# Substitutions at an antibody's interface with a glutaredoxin domain

Our target is a glutaredoxin domain-containing protein from the Microgenomates group: MVTIYQGEWCPYCKHVRDWIAENLNDIPLVFISVPHDRSERIKLKEISGQVFVPTLIDEETKTIIPDDDDKIIEYLSKKFRDKSPESRDKEFKEGDSRSIT

Our starting antibody Fv, numbered sequentially along each chain, is: VH: EVQLQQSGAELVKPGASVKLSCKASGYTFDEWADHWVKQRPGRGLEWIGRINLYTGSTKYNLKFKSKATLTVDKPSSTAYMQLSSLTSEDSAVYYCARSPADSDDLLWYWGQGTTLTVSS VL: QAVVTQESALTTSPGETVTLTCRSSTGAVTTALGANWVQEKPRHLFTGLIGGTSNRFPGVPARFSGSLIGNKAALTITGAQTEDEAIYFCALFLDSLIVFGGGTKLTVL

The predicted pose of the binder on its target:
Amino acid sequence: MVTIYQGEWCPYCKHVRDWIAENLNDIPLVFISVPHDRSERIKLKEISGQVFVPTLIDEETKTIIPDDDDKIIEYLSKKFRDKSPESRDKEFKEGDSRSIT
Amino acid sequence: EVQLQQSGAELVKPGASVKLSCKASGYTFDEWADHWVKQRPGRGLEWIGRINLYTGSTKYNLKFKSKATLTVDKPSSTAYMQLSSLTSEDSAVYYCARSPADSDDLLWYWGQGTTLTVSS
Amino acid sequence: QAVVTQESALTTSPGETVTLTCRSSTGAVTTALGANWVQEKPRHLFTGLIGGTSNRFPGVPARFSGSLIGNKAALTITGAQTEDEAIYFCALFLDSLIVFGGGTKLTVL
Repeated sequence: MVTIYQGEWCPYCKHVRDWIAENLNDIPLVFISVPHDRSERIKLKEISGQVFVPTLIDEETKTIIPDDDDKIIEYLSKKFRDKSPESRDKEFKEGDSRSIT
Repeated sequence: EVQLQQSGAELVKPGASVKLSCKASGYTFDEWADHWVKQRPGRGLEWIGRINLYTGSTKYNLKFKSKATLTVDKPSSTAYMQLSSLTSEDSAVYYCARSPADSDDLLWYWGQGTTLTVSS
Repeated sequence: QAVVTQESALTTSPGETVTLTCRSSTGAVTTALGANWVQEKPRHLFTGLIGGTSNRFPGVPARFSGSLIGNKAALTITGAQTEDEAIYFCALFLDSLIVFGGGTKLTVL
């Protein structure tokens, strides 16, 4: 189970969401929206030891990627695209949900 | 009152490196980001990158990724930008700006700027 | 490569309402692009005014407001004052990068 703590107003979170929409299909991901006020992000702090978003948690691998949209995207790509037969298709483009470069 | 104090003007030779600083006074910046901006006459403003002052996490404009290195010294509340392999194209005024991290409020407080002159 | 475009210059008078705009080459400016407005006064004096499209930073005079108008971000000065003569930059989030406009020089006569 991969969980992404995020905010709708956060542009780095938007970067992750847009990449997922364009590059991943039929992948079950959990999004948890945090309060805008960082002092109210109690669960995120308990699980990750910090309060910034976007933060990825992968329970299978015990992985936590705090506050780094580019590393989160790289992780998702390696986990869900690079290990898929379709992830090696060099015809993938931005706007194609199966493309990453 | 929050104030960002940047290091003084630098005159350096091509090929050298320089380390610019930005120190905050009046409060602790532990949940904020420090952004760096380049201004050249007639060239407008260019965003270089930012560092989360609490986590040390960085993000760079790809144009500057091999040029700039951002670091933070939390005890002194000081952010640093090192510029390497200097050329005349790096001659500019460099600003730090700070705002809450992970927010679309980006460029709230500004330093006074540091003038860098790279001359042979 | 995304370009952010602003008026190069505008002239107004004390007491008038003036609106500066900020357009993206990538399409309409929405709240998702998180427009920020910054004021530059002489001797490199930069001050943040607006973040997140419409959020006025603490200490910024209430005559400054941010909004979306059509496909552009907008900075409106309601009742311009002589000290508002400055250069105004907008900044947009485009693909997680911050991209500045070229700046608008506002003259208050």

Every structure and effect here comes from a model's predictions, and nothing is measured in a lab.

## The heavy-chain loops around target F52, D67 and P11

We begin with H:N52R in CDR-H2, and predicted affinity falls. (H: and L: mark the heavy and light chains; target residues have no prefix.) The asparagine rests against F52 and hydrogen-bonds to D67. Arginine may be too long for that space, although the model cannot place this mutant reliably.

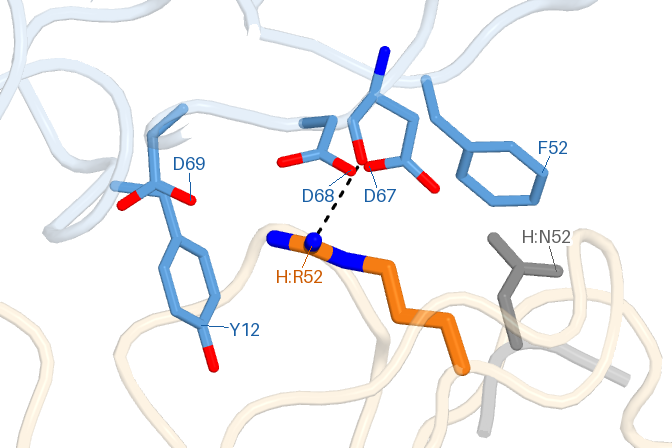
H:N52R near target F52 and D67, with the old side chain gray, the new one orange and target residues blue. In every panel, a dashed line is a polar contact in that particular model; the text goes by what most predictions agree on, which may be fewer bonds.

Next comes H:S103F in CDR-H3, where predicted affinity drops sharply. The serine only grazes W9, P11 and R38. A phenyl ring might crowd the loop, but without a dependable pose that remains a guess.

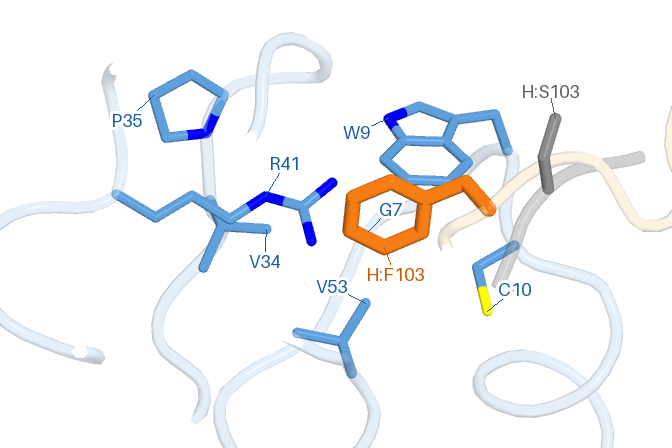
H:S103F laid onto the parent's pose, near target W9, C10 and R41.

Now we combine H:R50G, H:S57T, H:P100V and H:D104F, and predicted affinity is lower. H:T57 adds a hydrogen bond to D67, and H:F104 packs against W9 and P11, while positions H:50 and H:100 contribute little contact before or after. Nearby, though, H:D102 loses its salt bridge to R41. That loss, or altered loop flexibility from adding glycine and removing proline, may outweigh the gains.

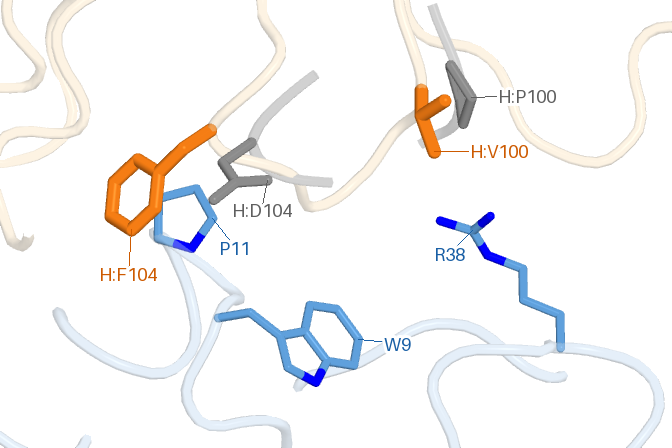
H:D104F and H:P100V with target W9, P11 and R38.

With H:R50K and H:N52L, the antibody is much less likely to bind, by the model. No trustworthy pose emerges, but leucine's side chain cannot supply asparagine's hydrogen bond to D67. Together with the arginine mutant, this suggests that H:52 suits a compact polar residue.

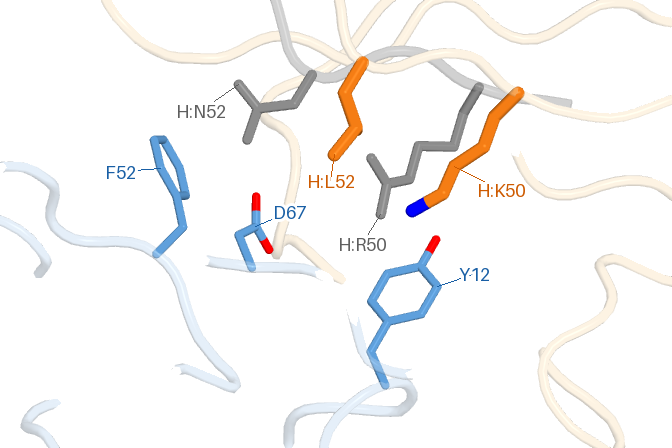
H:N52L and H:R50K with target Y12, F52 and D67.

Still on the starting design, we try H:Y54N in CDR-H2. Predicted affinity rises, and this mutant becomes the parent, the design that later substitutions build on. Both tyrosine and asparagine lie against F52, so the contacts do not explain the gain. They do show that this contact needs no aromatic ring from the antibody.

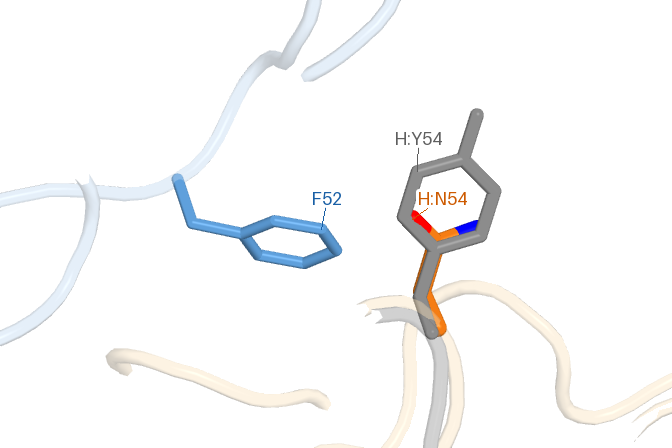
H:Y54N beside target F52.

Adding H:S57T and H:D104I increases predicted affinity, and we keep both. H:S57 hydrogen-bonds to the backbone of D67; threonine bonds to its side chain and also packs against it. H:104 only skims W9 and P11 either way. Threonine's pairing of a hydroxyl with a methyl group is a plausible cause, though neither substitution is tested alone.

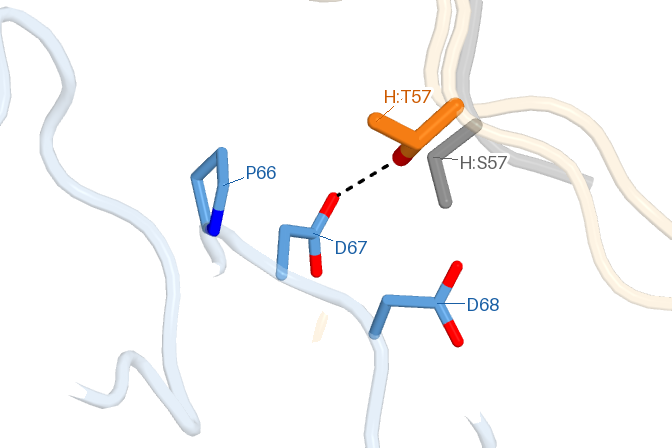
H:S57T with target P66, D67 and D68.

## The surfaces around target R38 and K14

For H:E31D in CDR-H1 with L:A32L in CDR-L1, predicted affinity decreases. Glutamate reaches both R38 and F52, whereas the shorter aspartate reaches only R38. Leucine meets K14 just as alanine does, and H:R50 gains a hydrogen bond to Y12. The lost F52 contact is a reasonable suspect, but the pair leaves the cause open.

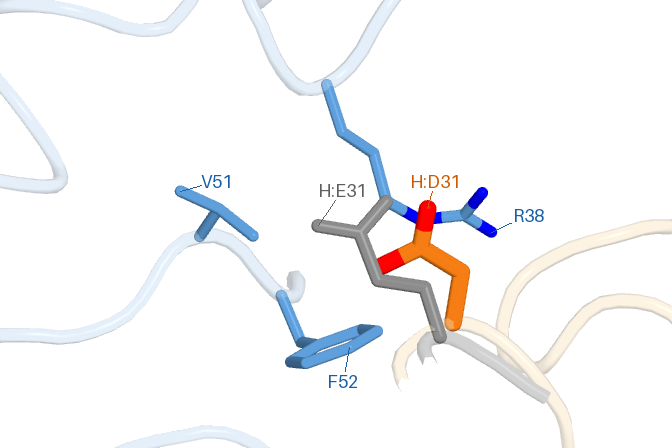
H:E31D with target R38, V51 and F52.

Our next mutant carries H:T55V, H:S103T, H:I104S and L:G34W. Its predicted affinity is higher, making it the new parent. Glycine at L:34 has no lasting contact, while tryptophan spreads across W9, C10, P11 and K14, where a broad ring can cover nonpolar surface. H:V55 stays on F52, H:T103 remains peripheral and H:S104 settles against P11. Elsewhere, D67 gains a salt bridge from H:R50 and a hydrogen bond from H:T57 to its backbone. The tryptophan is the most visible change, but credit belongs to the set.

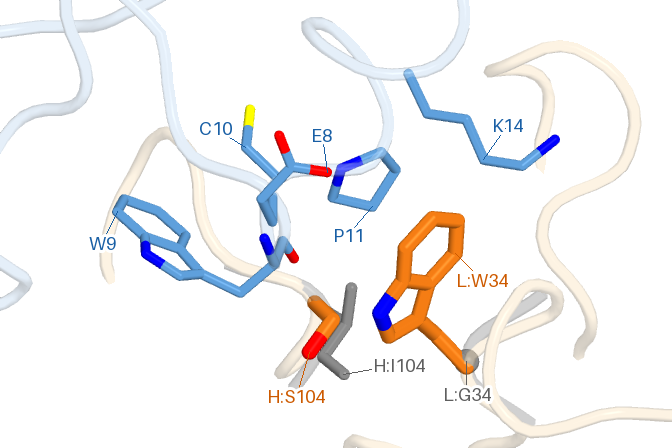
L:G34W and H:I104S with target W9, C10, P11 and K14.

## The charged patches at target D67–D70 and R38/R41

Take H:T57V on its own: predicted affinity falls. Valine has nearly threonine's shape and packs against D67 and D68, but the hydrogen bonds to D67's side chain and backbone disappear. This clean comparison suggests that the hydroxyl matters beside this acidic loop.

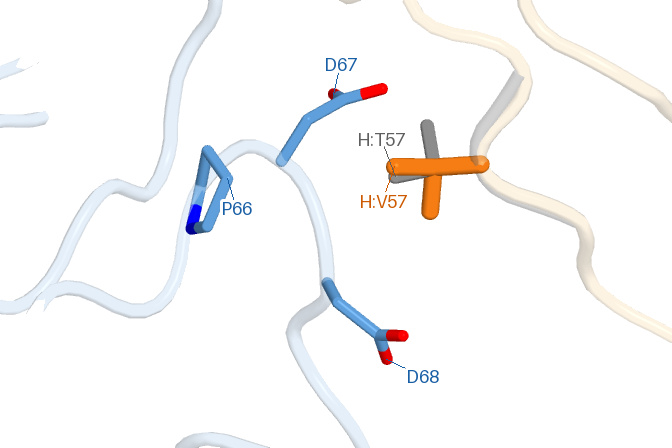
H:T57V with target P66, D67 and D68.

Combining H:A33S, H:D34M, H:D102G and L:S96T lowers predicted affinity greatly. In the parent, H:D102 forms salt bridges with R38 and R41, packs against F52 and V53, and hydrogen-bonds to the V53 backbone. Glycine keeps none of this. The antibody shifts, and H:E31 and H:V55 lose F52. L:T96 also lacks the serine's hydrogen bonds to H15 and D69, while the two substituted CDR-H1 positions make little or no contact. Losing the charged anchor probably contributes.

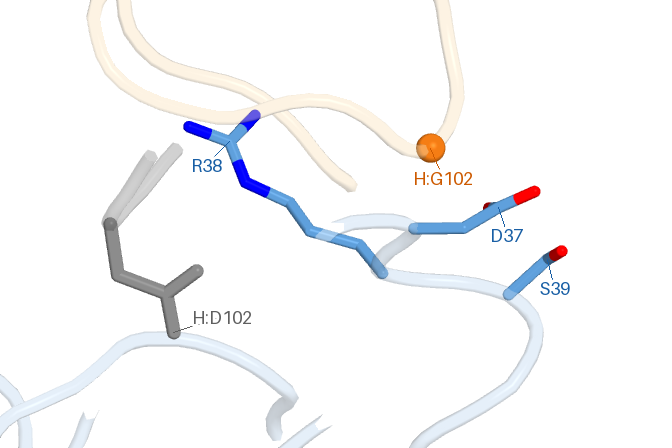
H:D102G near target D37, R38 and S39, with the parent laid onto the new pose.

A mutant with H:T57N, H:K59G, L:F93Y and L:D95N is far less likely to bind, by the model. Its placement is uncertain, so we reason from the parent. There, H:K59 lies along Y12 and pairs with D69 and D70, which glycine cannot do. H:T57's bonds to D67 and L:F93's packing against P11 and Y12 may suffer too; L:D95 has only a glancing contact with H15 to lose.

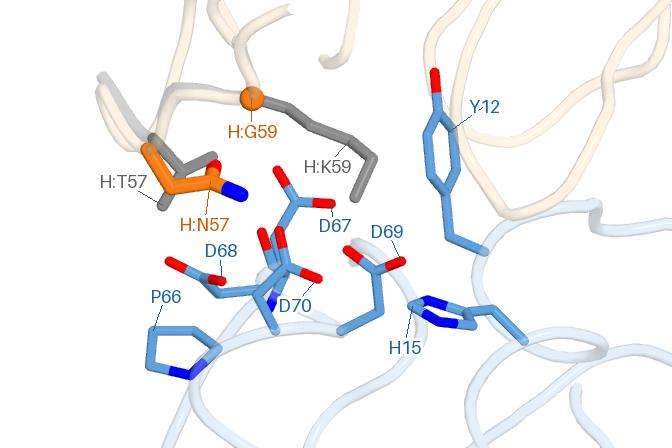
H:K59G and H:T57N laid onto the parent's pose, near target Y12, D67, D69 and D70.

## The light chain along the target's P11–H15 helix

We turn to L:A32L with L:I98W. Predicted affinity increases, and both pass into the parent. In CDR-L3, isoleucine makes no consistent contact, but tryptophan reaches P11 and hydrogen-bonds to Y12, as its large ring and polar NH allow. H:K59 adds packing against D69, although L:S96 gives up its Y12 contact and its bonds to H15 and D69. L:L32 simply keeps the K14 contact and also appears in an earlier losing pair, so the tryptophan seems the likelier contributor.

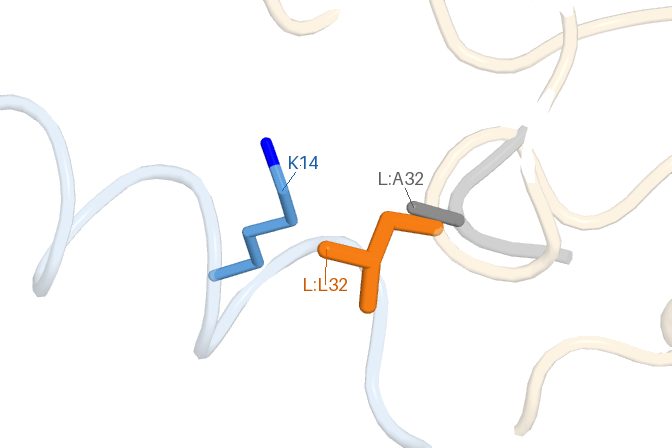
L:A32L beside target K14.

## CDR-H3 and its neighbours around target R38 and V53

With H:T57F, H:K59N, H:D102E and L:L32T, predicted affinity is much lower. Glutamate preserves both arginine salt bridges and the V53 backbone bond, and L:T32 still meets K14. The larger changes lie in CDR-H2: phenylalanine trades the D67 bonds for contact with P66, and asparagine offers D69 and D70 hydrogen bonds in place of salt bridges. L:W34 also loses a bond to the W9 backbone. A poorer match to the acidic patch is a plausible explanation, despite a new salt bridge from H:R50 to D69.

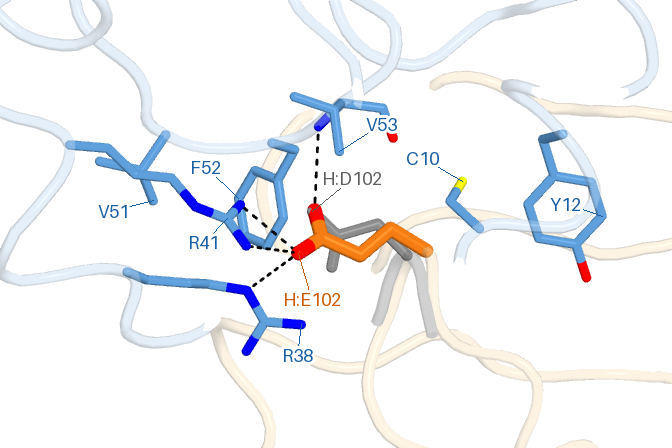
H:D102E with target R38, R41, F52 and V53.

Consider H:D34M, H:N54D, H:D102G and L:F93I: predicted affinity falls steeply. H:G102 merely brushes the two arginines, the pose moves, and H:E31 loses its hold on R38 and F52. L:I93 retains P11 but not Y12. H:D54 still touches F52, and H:M34 stays out of contact. Again the missing H:102 carboxylate is a likely factor, though not an isolated one.

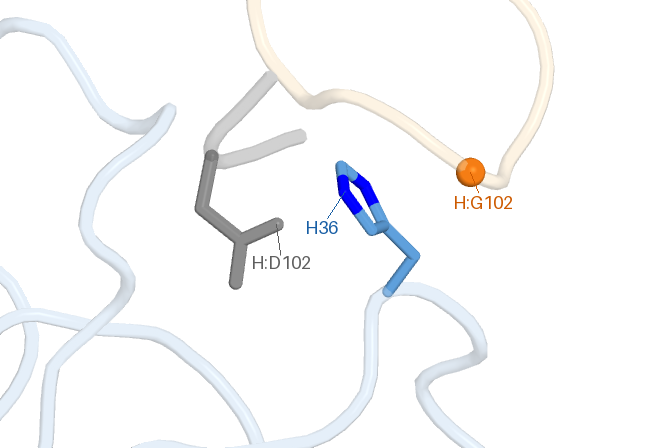
H:D102G near target H36, with the parent laid onto the new pose.

Pairing H:E31D with H:D102G decreases predicted affinity. H:D31 packs against both R38 and F52 this time, but a hydrogen bond from its backbone replaces the parent's salt bridge to R38. Glycine again removes H:D102's salt bridges and its V53 bond. The drop is smaller than in the other H:D102G mutants, suggesting that their accompanying substitutions, perhaps the shared H:D34M, carry costs of their own.

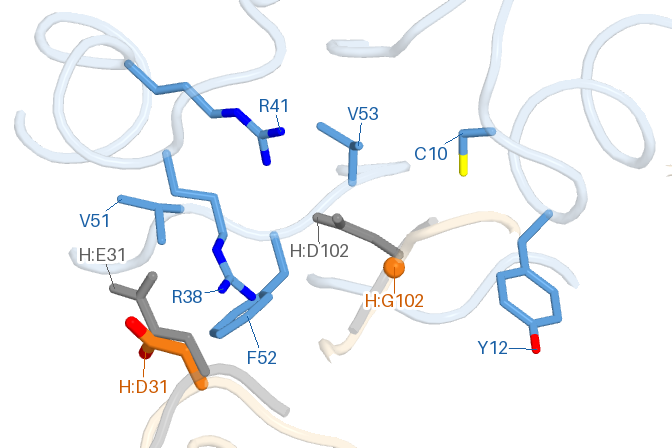
H:D102G and H:E31D with target R38, R41, F52 and V53.

## The whole interface

Our best design carries H:Y54N, H:T55V, H:S57T, H:S103T, H:D104S, L:A32L, L:G34W and L:I98W. Its predicted affinity is far higher than the starting design's, and its interface is modelled with confidence.

Here is its sequence: VH: EVQLQQSGAELVKPGASVKLSCKASGYTFDEWADHWVKQRPGRGLEWIGRINLNVGTTKYNLKFKSKATLTVDKPSSTAYMQLSSLTSEDSAVYYCARSPADTSDLLWYWGQGTTLTVSS VL: QAVVTQESALTTSPGETVTLTCRSSTGAVTTLLWANWVQEKPRHLFTGLIGGTSNRFPGVPARFSGSLIGNKAALTITGAQTEDEAIYFCALFLDSLWVFGGGTKLTVL

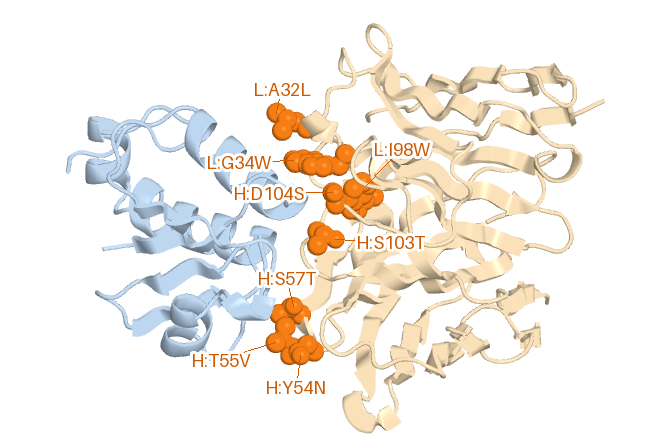
The final complex, with the target pale blue, the binder pale orange and side chains that differ from the start as orange spheres.

So what does this target want? The predictions favor complementary charge on two patches. Acidic H:D102 meets R38 and R41, with H:E31 also pairing with R38, while basic H:R50 and H:K59 meet D67, D69 and D70. Beside D67, they favor compact hydrogen-bonding residues, asparagine at H:52 and threonine at H:57. Against F52, modest side chains such as H:N54 and H:V55 suffice.

From W9 to K14, the predictions favor aromatic coverage by L:W34, L:F93 and L:W98, although each tryptophan arrives alongside other substitutions. They argue against a bulky ring at H:103, arginine or leucine at H:52, and losing the H:57 hydroxyl. On the evidence of combined substitutions, they also argue against neutralizing H:59 or H:102. The favored designs add packing while keeping those charged anchors in place.